How do you hold a surface that is greasy in one place, charged in another, and lined in a third by a strand whose backbone can still form hydrogen bonds? That is the problem posed by this site on FabZ from Legionella pneumophila, a dehydratase of bacterial fatty acid synthesis. The binder here is an 80-residue miniprotein that meets the site with its first strand, its first helix and the loop just before that helix. Every structure and every binding outcome below is computed, none is measured, and whether any of these designs really binds is unknown.

Target sequence, FabZ: MNESIDINQIFTLLPHRYPFILVDRVIDYKVMEYLIAIKNVTINENFFTGHFPGNPIMPGVLMLEALAQACAILASLSRQPKEGHEFLHYFAGIDNARFKQVVTPGDQLRLEVRLAGQKRDFWRMHGEAYIGDKLACSADLLSAAKEIKK
Starting binder sequence: GKKEVDITINMRMEPGEDEDDDFVTFPGIAYLIIKINGKERELIVPSPIIVPKKDLKHPSYPLFKFMLIVEKAVEEFLNN

Backbone model:
Amino acid sequence: MNESIDINQIFTLLPHRYPFILVDRVIDYKVMEYLIAIKNVTINENFFTGHFPGNPIMPGVLMLEALAQACAILASLSRQPKEGHEFLHYFAGIDNARFKQVVTPGDQLRLEVRLAGQKRDFWRMHGEAYIGDKLACSADLLSAAKEIKK
Amino acid sequence: GKKEVDITINMRMEPGEDEDDDFVTFPGIAYLIIKINGKERELIVPSPIIVPKKDLKHPSYPLFKFMLIVEKAVEEFLNN
């Protein structure tokens, strides 16, 4: 049985909150390997206010941000800070970001991320966002988790 | 069906440095290859990302600001 992580558990793994959080649920994962999450795209998303009047389309940058948040969750699940410390996550880069499908209200994004490489504090991950069987966005993400004292 | 636009985005952001007591600056650069109907064009977006220290509680916020700058640059490029 695949493990799932609900939004309340995600809040312990990721500091992002309304309206910036873009992961609703983790539906499967394996520590140090992969994570699959979902984001339900609704008409009530605040980013549709200006993008575009009368024609709501999810900005490509927010698909990348959703993948980045999925990557951060996998990293948090895969590495535990020392007692009395916490991780400060940040991105060092994005490579080969590509956009293949327009995403609109009513779509559910499936966010699939996997660890592609790791050196000390730096993680290279590959991310893909799907609507059903169709790829909407892909990218390689270089992220870091800097351990800091609370 | 539409006009064929294919965009490849590569972005880098350096670790932030204190600008003063209230701000941190993240140097950023994005390199984009934009193919319009098979024809390749390049766009380079260098941008400092200046973030109030109070907003660093959101660790993805500097990246998000940079992505917004890159998105605007792409829109302007495509409209020229």
């Amino acid at each position: 049985m695949n493990e799932s992580i609900d939004i309340n558990q995600i809040f312990t793994l990721l500091p992002h909150r309304y309206p910036f959080i873009l992961v609703d649920r983790v539906i499967d994962y394996k520590v140090m390997e992969y994570l699959i999450a979902i984001k339900n795209v609704t008409i009530n998303e605040n980013f549709f206010t200006g993008h575009f009047p009368g024609n709501p389309i999810m900005p490509g940058v927010l698909m990348l941000e959703a993948l980045a948040q999925a990557c951060a969750i996998l990293a948090s699940l895969s590495r535990q800070p020392k007692e009395g410390h916490e991780f400060l996550h940040y991105f060092a880069g994005i490579d080969n970001a590509r956009f293949k499908q327009v995403v609109t209200p009513g779509d559910q994004l499936r966010l699939e991320v996997r660890l592609a490489g790791q050196k000390r504090d730096f993680w290279r991950m590959h991310g893909e966002a799907y609507i059903g069987d169709k790829l909407a966005c892909s990218a390689d993400l270089l992220s870091a988790a800097k351990e800091i004292k609370k | 069906g539409k006009k064929e636009v294919d965009i490849t985005i590569n972005m880098r952001m350096e670790p932030g440095e204190d600008e003063d007591d209230d701000f941190v600056t993240f140097p950023g650069i994005a390199y984009l290859i934009i193919k319009i109907n098979g024809k390749e064009r390049e766009l380079i977006v260098p941008s400092p990302i200046i973030v109030p220290k109070k907003d660093l509680k959101h660790p993805s916020y500097p990246l998000f600001k940079f992505m917004l700058i890159v998105e605007k640059a792409v829109e302007e490029f495509l409209n020229n």

In the starting model, the binder's strand 1 runs beside the target's A92 to R98, while its helix 1 faces the target's F20, V61, L62, L64, E65 and F91. Each mutant is compared with the parent sequence, meaning the best design so far. A mutation is carried forward only when its mutant is predicted to be better.

Problem: D6 sits at the start of strand 1. The mutation D6G removes its negatively charged side chain. What happens to predicted binding?

Solution: The mutant is predicted to be neutral, and the parent sequence stays. D6 has only marginal contact with the target's R98 and K100, and G6 has no lasting contact at all. Probably the charge contributes little here because it is so loosely engaged.

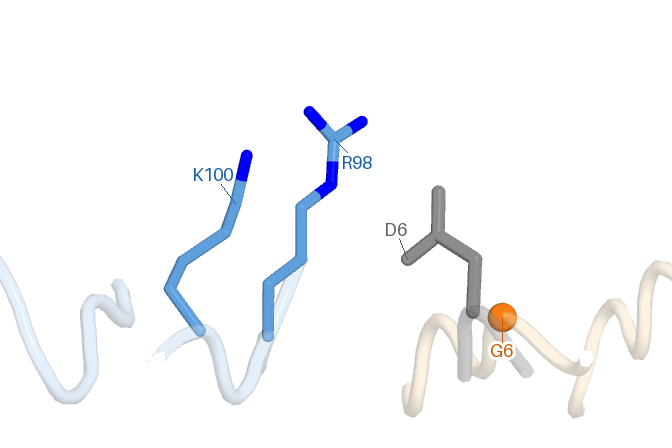
D6G, with the old side chain in gray, any new one in orange and the target's R98 and K100 in blue. Dashes in these pictures mark polar contacts in a single prediction; only those that persist from model to model count as bonds in the text.

Problem: T8G+E71D strips the side chain from a strand 1 residue and shortens an acidic one on helix 1. Can the interface absorb both?

Solution: The double mutant ranks worse, so neither mutation is kept. In the parent sequence, T8 lies against the target's N96 and R98, and E71 against its V61. The mutant's modelled pose is too uncertain to show what replaces them. Lost side-chain contact is a plausible cause, but the two mutations cannot be separated.

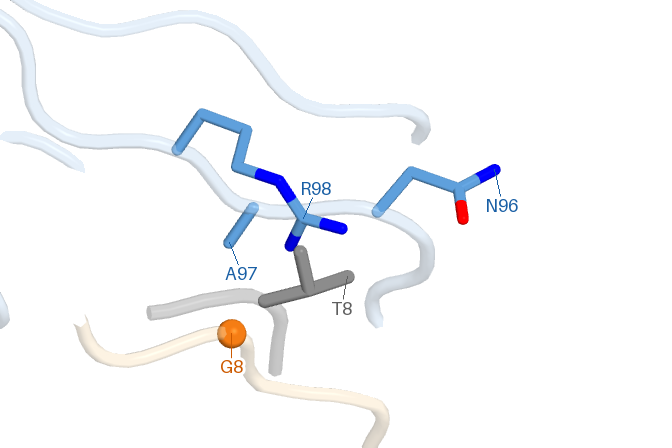
T8G on strand 1, shown with the target's N96, A97 and R98.

Problem: F64 is on helix 1. What does F64P do, trading a large aromatic ring for a small proline?

Solution: It is predicted to be deleterious, and F64 remains. The ring of F64 nestles against the target's F20 and L62, both hydrophobic. The model of the mutant is not reliable enough to read new contacts from, but proline is smaller, not aromatic and generally disruptive inside a helix, so either effect could contribute.

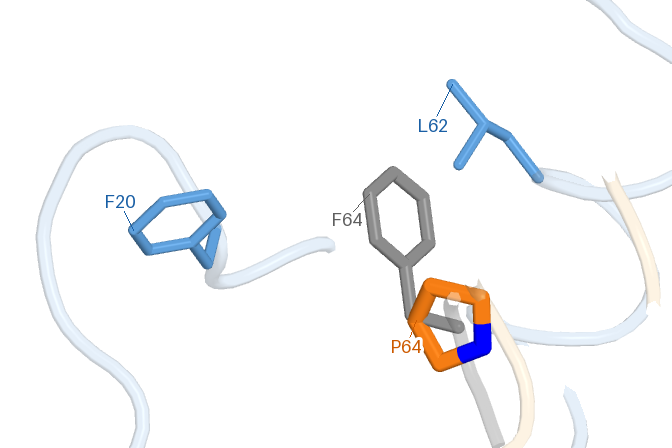
F64P on helix 1, shown with the target's F20 and L62.

Problem: I7L+N10E makes two changes in strand 1. One swaps similar hydrophobic residues; the other turns a neutral amide into a negative charge. Does the strand tolerate the pair?

Solution: Predicted affinity falls, and the parent sequence is unchanged. I7 only grazes the target's A97 and R98, whereas the side chain of N10 hydrogen-bonds to the backbone of the target's N96. The mutant's pose is unclear. N10E may be the costlier half, since it alters a polar contact and adds charge, but the pair does not prove it.

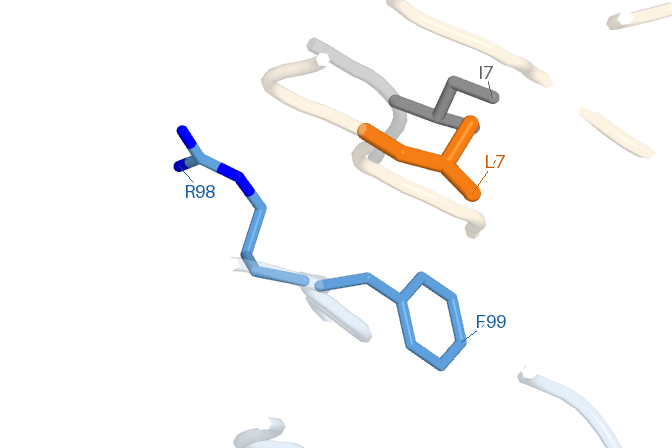
I7L laid onto the earlier design's pose, shown with the target's R98 and F99.

Problem: L63 lies on helix 1. L63Y brings in a larger aromatic side chain with a polar hydroxyl. Is bigger better here?

Solution: This mutant is a poorer predicted binder, so L63 stays. L63 rests on the target's F91 and I94, a hydrophobic pair. No trustworthy placement emerges for Y63; perhaps its extra bulk and polar group suit this spot less well than leucine does.

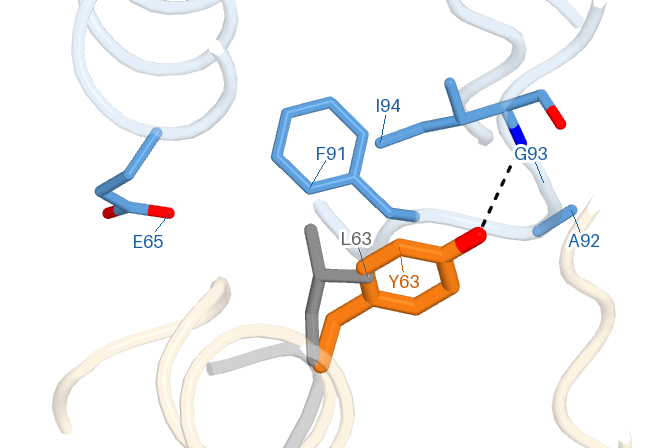
L63Y on helix 1, shown with the target's E65, F91, A92, G93 and I94.

Problem: L68V trims one hydrophobic residue of helix 1 to a slightly smaller one. Does the target notice?

Solution: Hardly: the mutation is predicted to be neutral and is not carried forward. L68 makes only slight contact with the target's V61, and V68 keeps none that lasts. With so little at stake, a small change in size probably matters little.

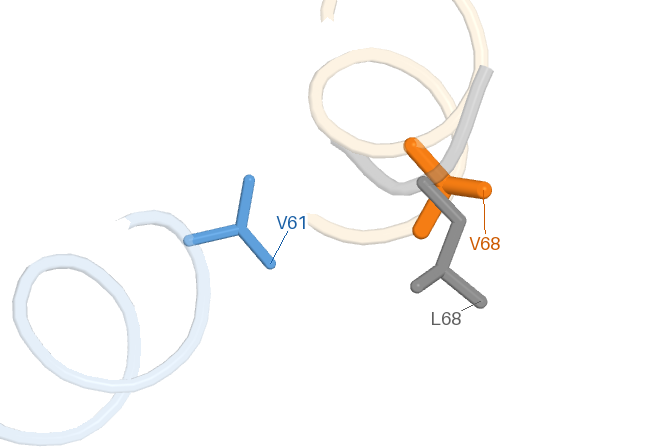
L68V on helix 1, shown with the target's V61.

Problem: M67I, one position earlier, also keeps the side chain hydrophobic, but replaces a long, flexible one with a shorter, branched one. Does the same tolerance hold?

Solution: It does not; the mutant is predicted to bind more weakly, and M67 is retained. M67 reaches the target's V61, L64 and E65, a much fuller set of contacts than L68 has. The mutant's pose is poorly defined, though isoleucine's shorter reach may be the reason.

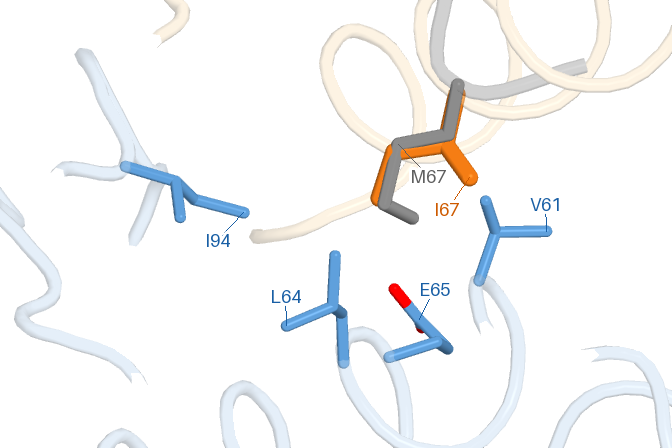
M67I on helix 1, shown with the target's V61, L64, E65 and I94.

Problem: S60 opens helix 1. S60T keeps a hydroxyl and adds a methyl group. What is one methyl worth?

Solution: A great deal, according to the prediction: the mutant ranks far better and becomes the new parent sequence. S60 hydrogen-bonds to the target's H16 and E65. T60 keeps both bonds and also presses against E65, A68 and F91, so the added methyl likely supplies useful hydrophobic contact.

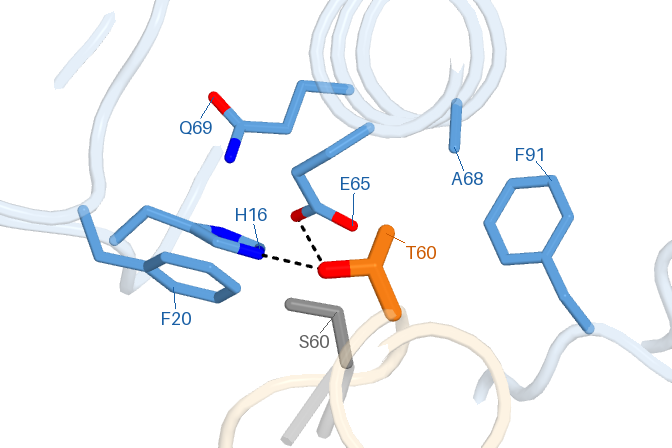
S60T at the start of helix 1, shown with the target's H16, F20, E65, A68, Q69 and F91.

Problem: P59 is in the loop just before helix 1. P59G removes its ring and leaves a flexible residue. Does the loop still do its job?

Solution: Predicted affinity falls sharply, and P59 stays. In the parent sequence, P59 sits against the target's P15, H16 and H89. The mutant has no dependable pose, but glycine has no side chain with which to make those contacts, which is probably part of the loss.

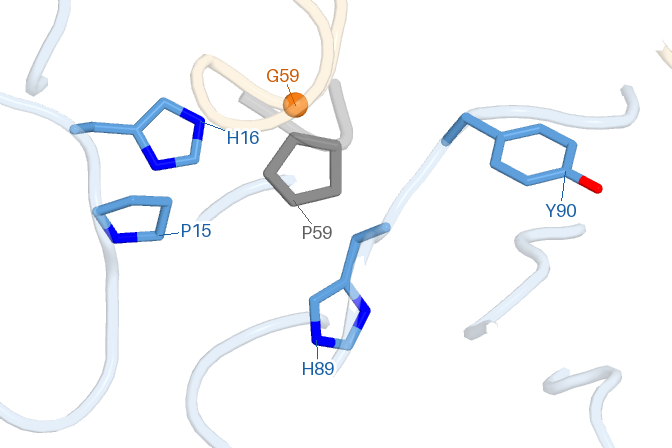
P59G in the loop before helix 1, shown with the target's P15, H16, H89 and Y90.

Problem: D6W+N10Y puts two large aromatic residues into strand 1 in place of an acid and an amide. Do the rings earn their place?

Solution: The mutant ranks about level with the parent sequence, which is kept. D6 now forms a salt bridge with the target's R98, and the side chain of N10 hydrogen-bonds to the backbone of N96. In exchange, W6 leans on K100 while Y10 covers D95 and N96. Polar contacts give way to aromatic ones, perhaps with gains and losses that cancel.

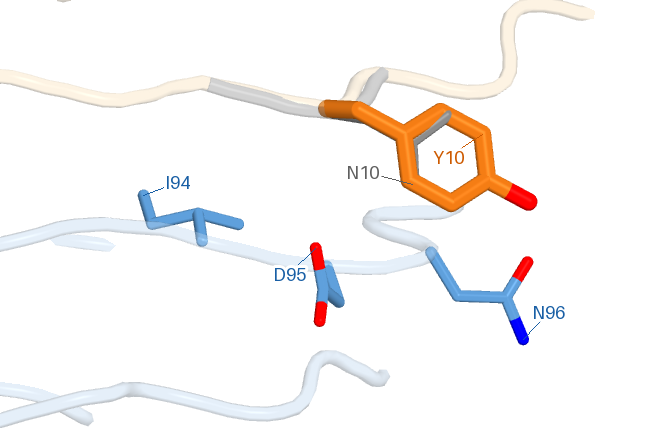
N10Y on strand 1, shown with the target's I94, D95 and N96.

Problem: H58 precedes P59 in the loop. H58Y swaps one aromatic ring for a larger one bearing a hydroxyl. Which ring suits this corner?

Solution: Tyrosine is the better predicted binder, and H58Y joins S60T in the parent sequence. H58 touches the target's H16; Y58 touches both P15 and H16. The larger ring probably helps by covering more of the surface.

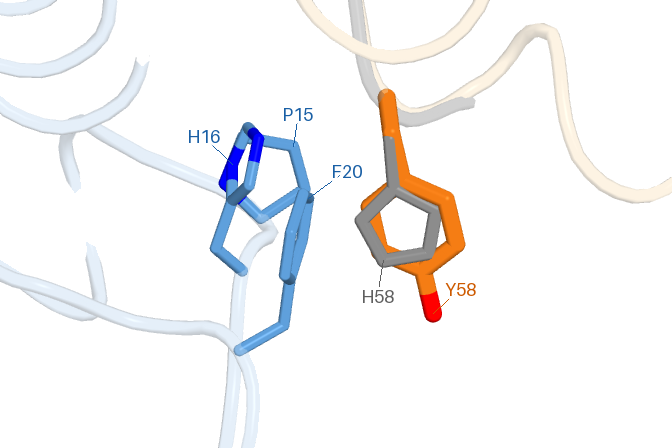
H58Y in the loop before helix 1, shown with the target's P15, H16 and F20.

Problem: M13F+L63A enlarges a strand 1 side chain and shrinks one on helix 1. Can bulk on one side make up for a gap on the other?

Solution: No; the pair is predicted to be strongly deleterious, and both mutations are dropped. F13 keeps the backbone hydrogen bond to the target's A92 and gains contact with F91, A92 and G93. But L63 had covered F91, G93 and I94, and A63 only skims F91. Elsewhere, the binder's T8 loses N96 and its Y61 loses F20, while its P15 gains Y90. The lost hydrophobic cover at 63 may weigh most, though the pair leaves that unproven.

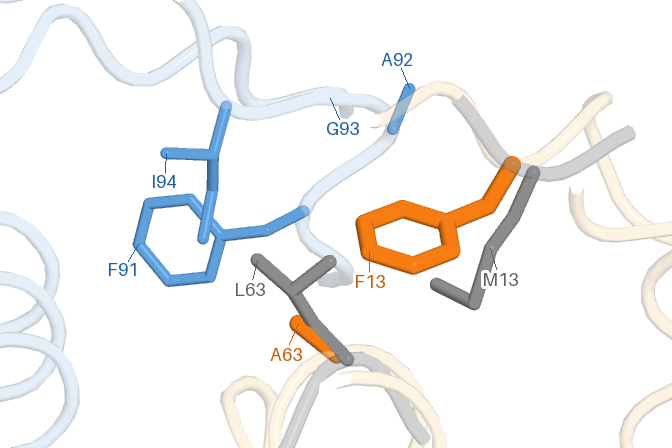
M13F+L63A, shown with the target's F91, A92, G93 and I94.

Problem: P59G is tried in the current parent sequence, with Y58 and T60 as its neighbors. Does the new setting change the answer?

Solution: It is still predicted to bind far more weakly, so P59 remains. P59 touches the target's P15, H16 and H89, and its backbone hydrogen-bonds to F91. The mutant's pose is again unresolved, but the missing ring remains a reasonable explanation.

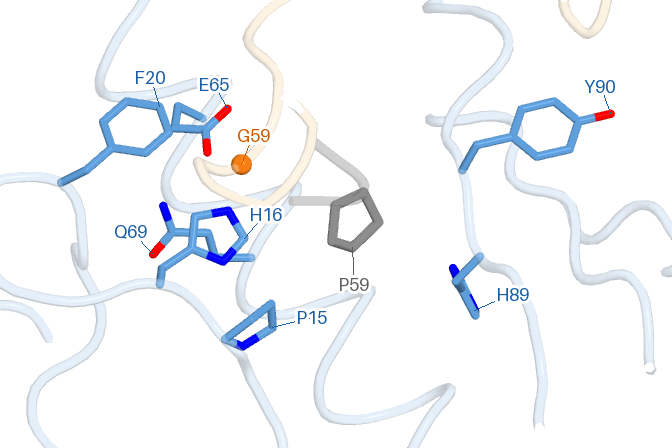
P59G laid onto the earlier design's pose, shown with the target's P15, H16, F20, E65, Q69, H89 and Y90.

Problem: T60R replaces a small residue with a long, positively charged one, near the target's negative E65. Does the opposite charge pay off?

Solution: The mutant ranks far worse, and T60 is kept. T60 hydrogen-bonds to the target's H16 and E65 and fits against H16, E65, A68, Q69 and F91. Where R60 settles is uncertain; its size and charge may simply not suit a place where a small side chain is so well surrounded.

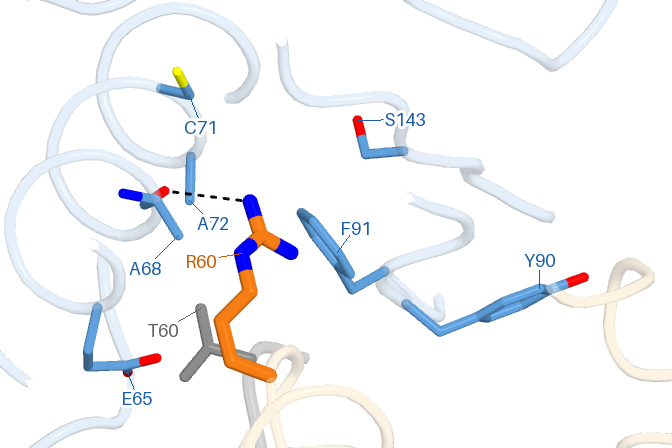
T60R at the start of helix 1, shown with the target's E65, A68, C71, A72, Y90, F91 and S143.

Problem: M11A+V74A shortens a strand 1 side chain and a helix 1 side chain. What follows from trimming both?

Solution: The mutant is predicted to be beneficial, and both mutations enter the parent sequence. A11 keeps the backbone hydrogen bond to the target's I94 but loses M11's side-chain contact with it. Position 74 has no lasting contact before or after, and the binder's M67 lets go of E65. These contacts do not explain the gain, nor show which mutation brings it.

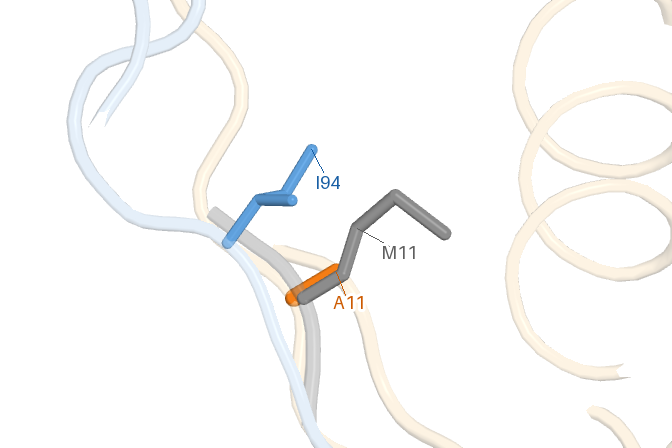
M11A on strand 1, shown with the target's I94.

Problem: S47A+P59G pairs a small change on strand 3 with the loop mutation. What does the mutant look like now?

Solution: Predicted affinity drops steeply, and neither mutation is kept. This time the pose is readable. G59 holds its backbone hydrogen bond to the target's F91 and adds one to H89, yet P59's contacts with P15, H16 and H89 are gone. S47 has no steady contact in either form. The binder's Y61 also loses F20 and its L63 loses G93, while its M13, P15 and F26 gain A92, F122 and Y90. Backbone bonds apparently do not make up for the lost side-chain cover.

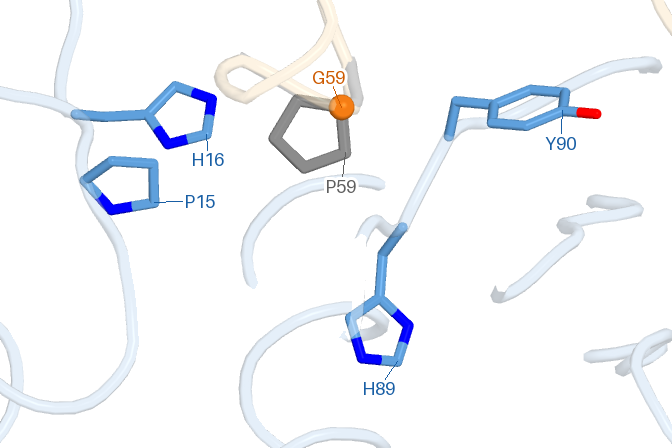
P59G in the loop before helix 1, shown with the target's P15, H16, H89 and Y90.

Problem: E76D shortens an acidic side chain farther along helix 1 while keeping its charge. Does it matter?

Solution: The mutation is predicted to be neutral and is not adopted. Neither E76 nor D76 holds any lasting contact with the target, and the only shift is that the binder's T60 gains contact with H16. A change of length away from the interface probably has little to act on.

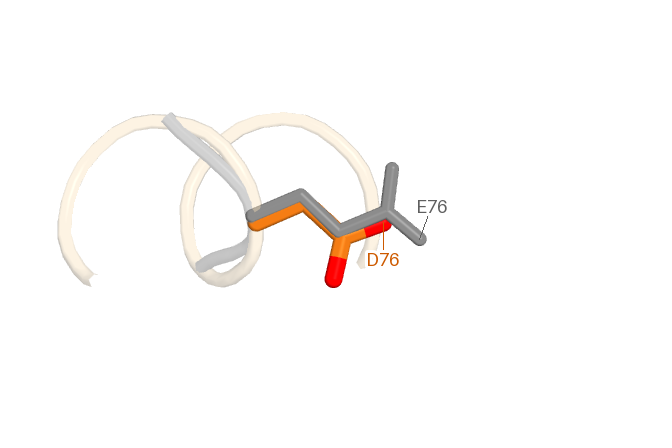
E76D on helix 1, with no target residue close enough to be drawn.

The best design is therefore the parent sequence carrying M11A, H58Y, S60T and V74A. It is predicted to be a far better binder than the starting design.

Final binder sequence: GKKEVDITINARMEPGEDEDDDFVTFPGIAYLIIKINGKERELIVPSPIIVPKKDLKYPTYPLFKFMLIVEKAAEEFLNN

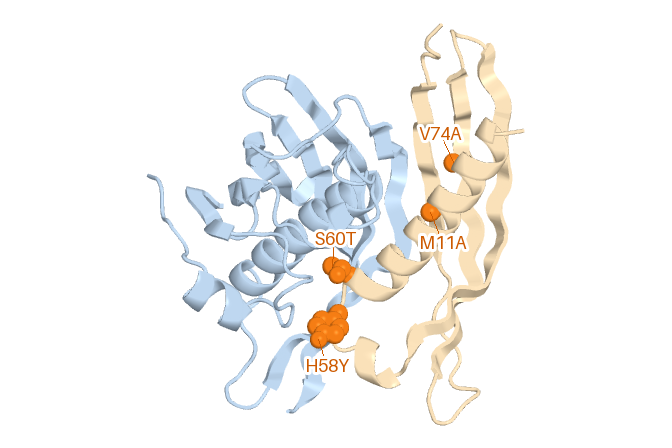
The whole final complex, with the target in pale blue, the binder in pale orange and the side chains that differ from the start as orange spheres.

What does this target want from a binder? The predictions favor a compact cluster around the start of helix 1. Position 58 favors a broad aromatic, tyrosine over histidine, against the target's P15 and H16. Position 59 favors proline; glycine fares far worse in all three settings. Position 60 favors threonine, small with both a hydroxyl and a methyl, over serine and especially over arginine.

Farther along the helix, the predictions favor hydrophobic side chains of the right shape: leucine at 63 rather than tyrosine, phenylalanine at 64 rather than proline, and methionine at 67 rather than isoleucine. Alanine at 63 also looks risky, though it was tried only alongside M13F.

Strand 1 lies along the target's strand through backbone hydrogen bonds from I9, A11 and M13, while R12 forms a salt bridge with the target's D95. Neither I9 nor R12 was varied. Alanine at 11 is acceptable at least together with V74A. Glycine at 8 and glutamate at 10 are best treated with caution, since each appeared only in a losing pair. Positions 6, 68 and 76 look forgiving, so effort is better spent where side chains are well covered by the target.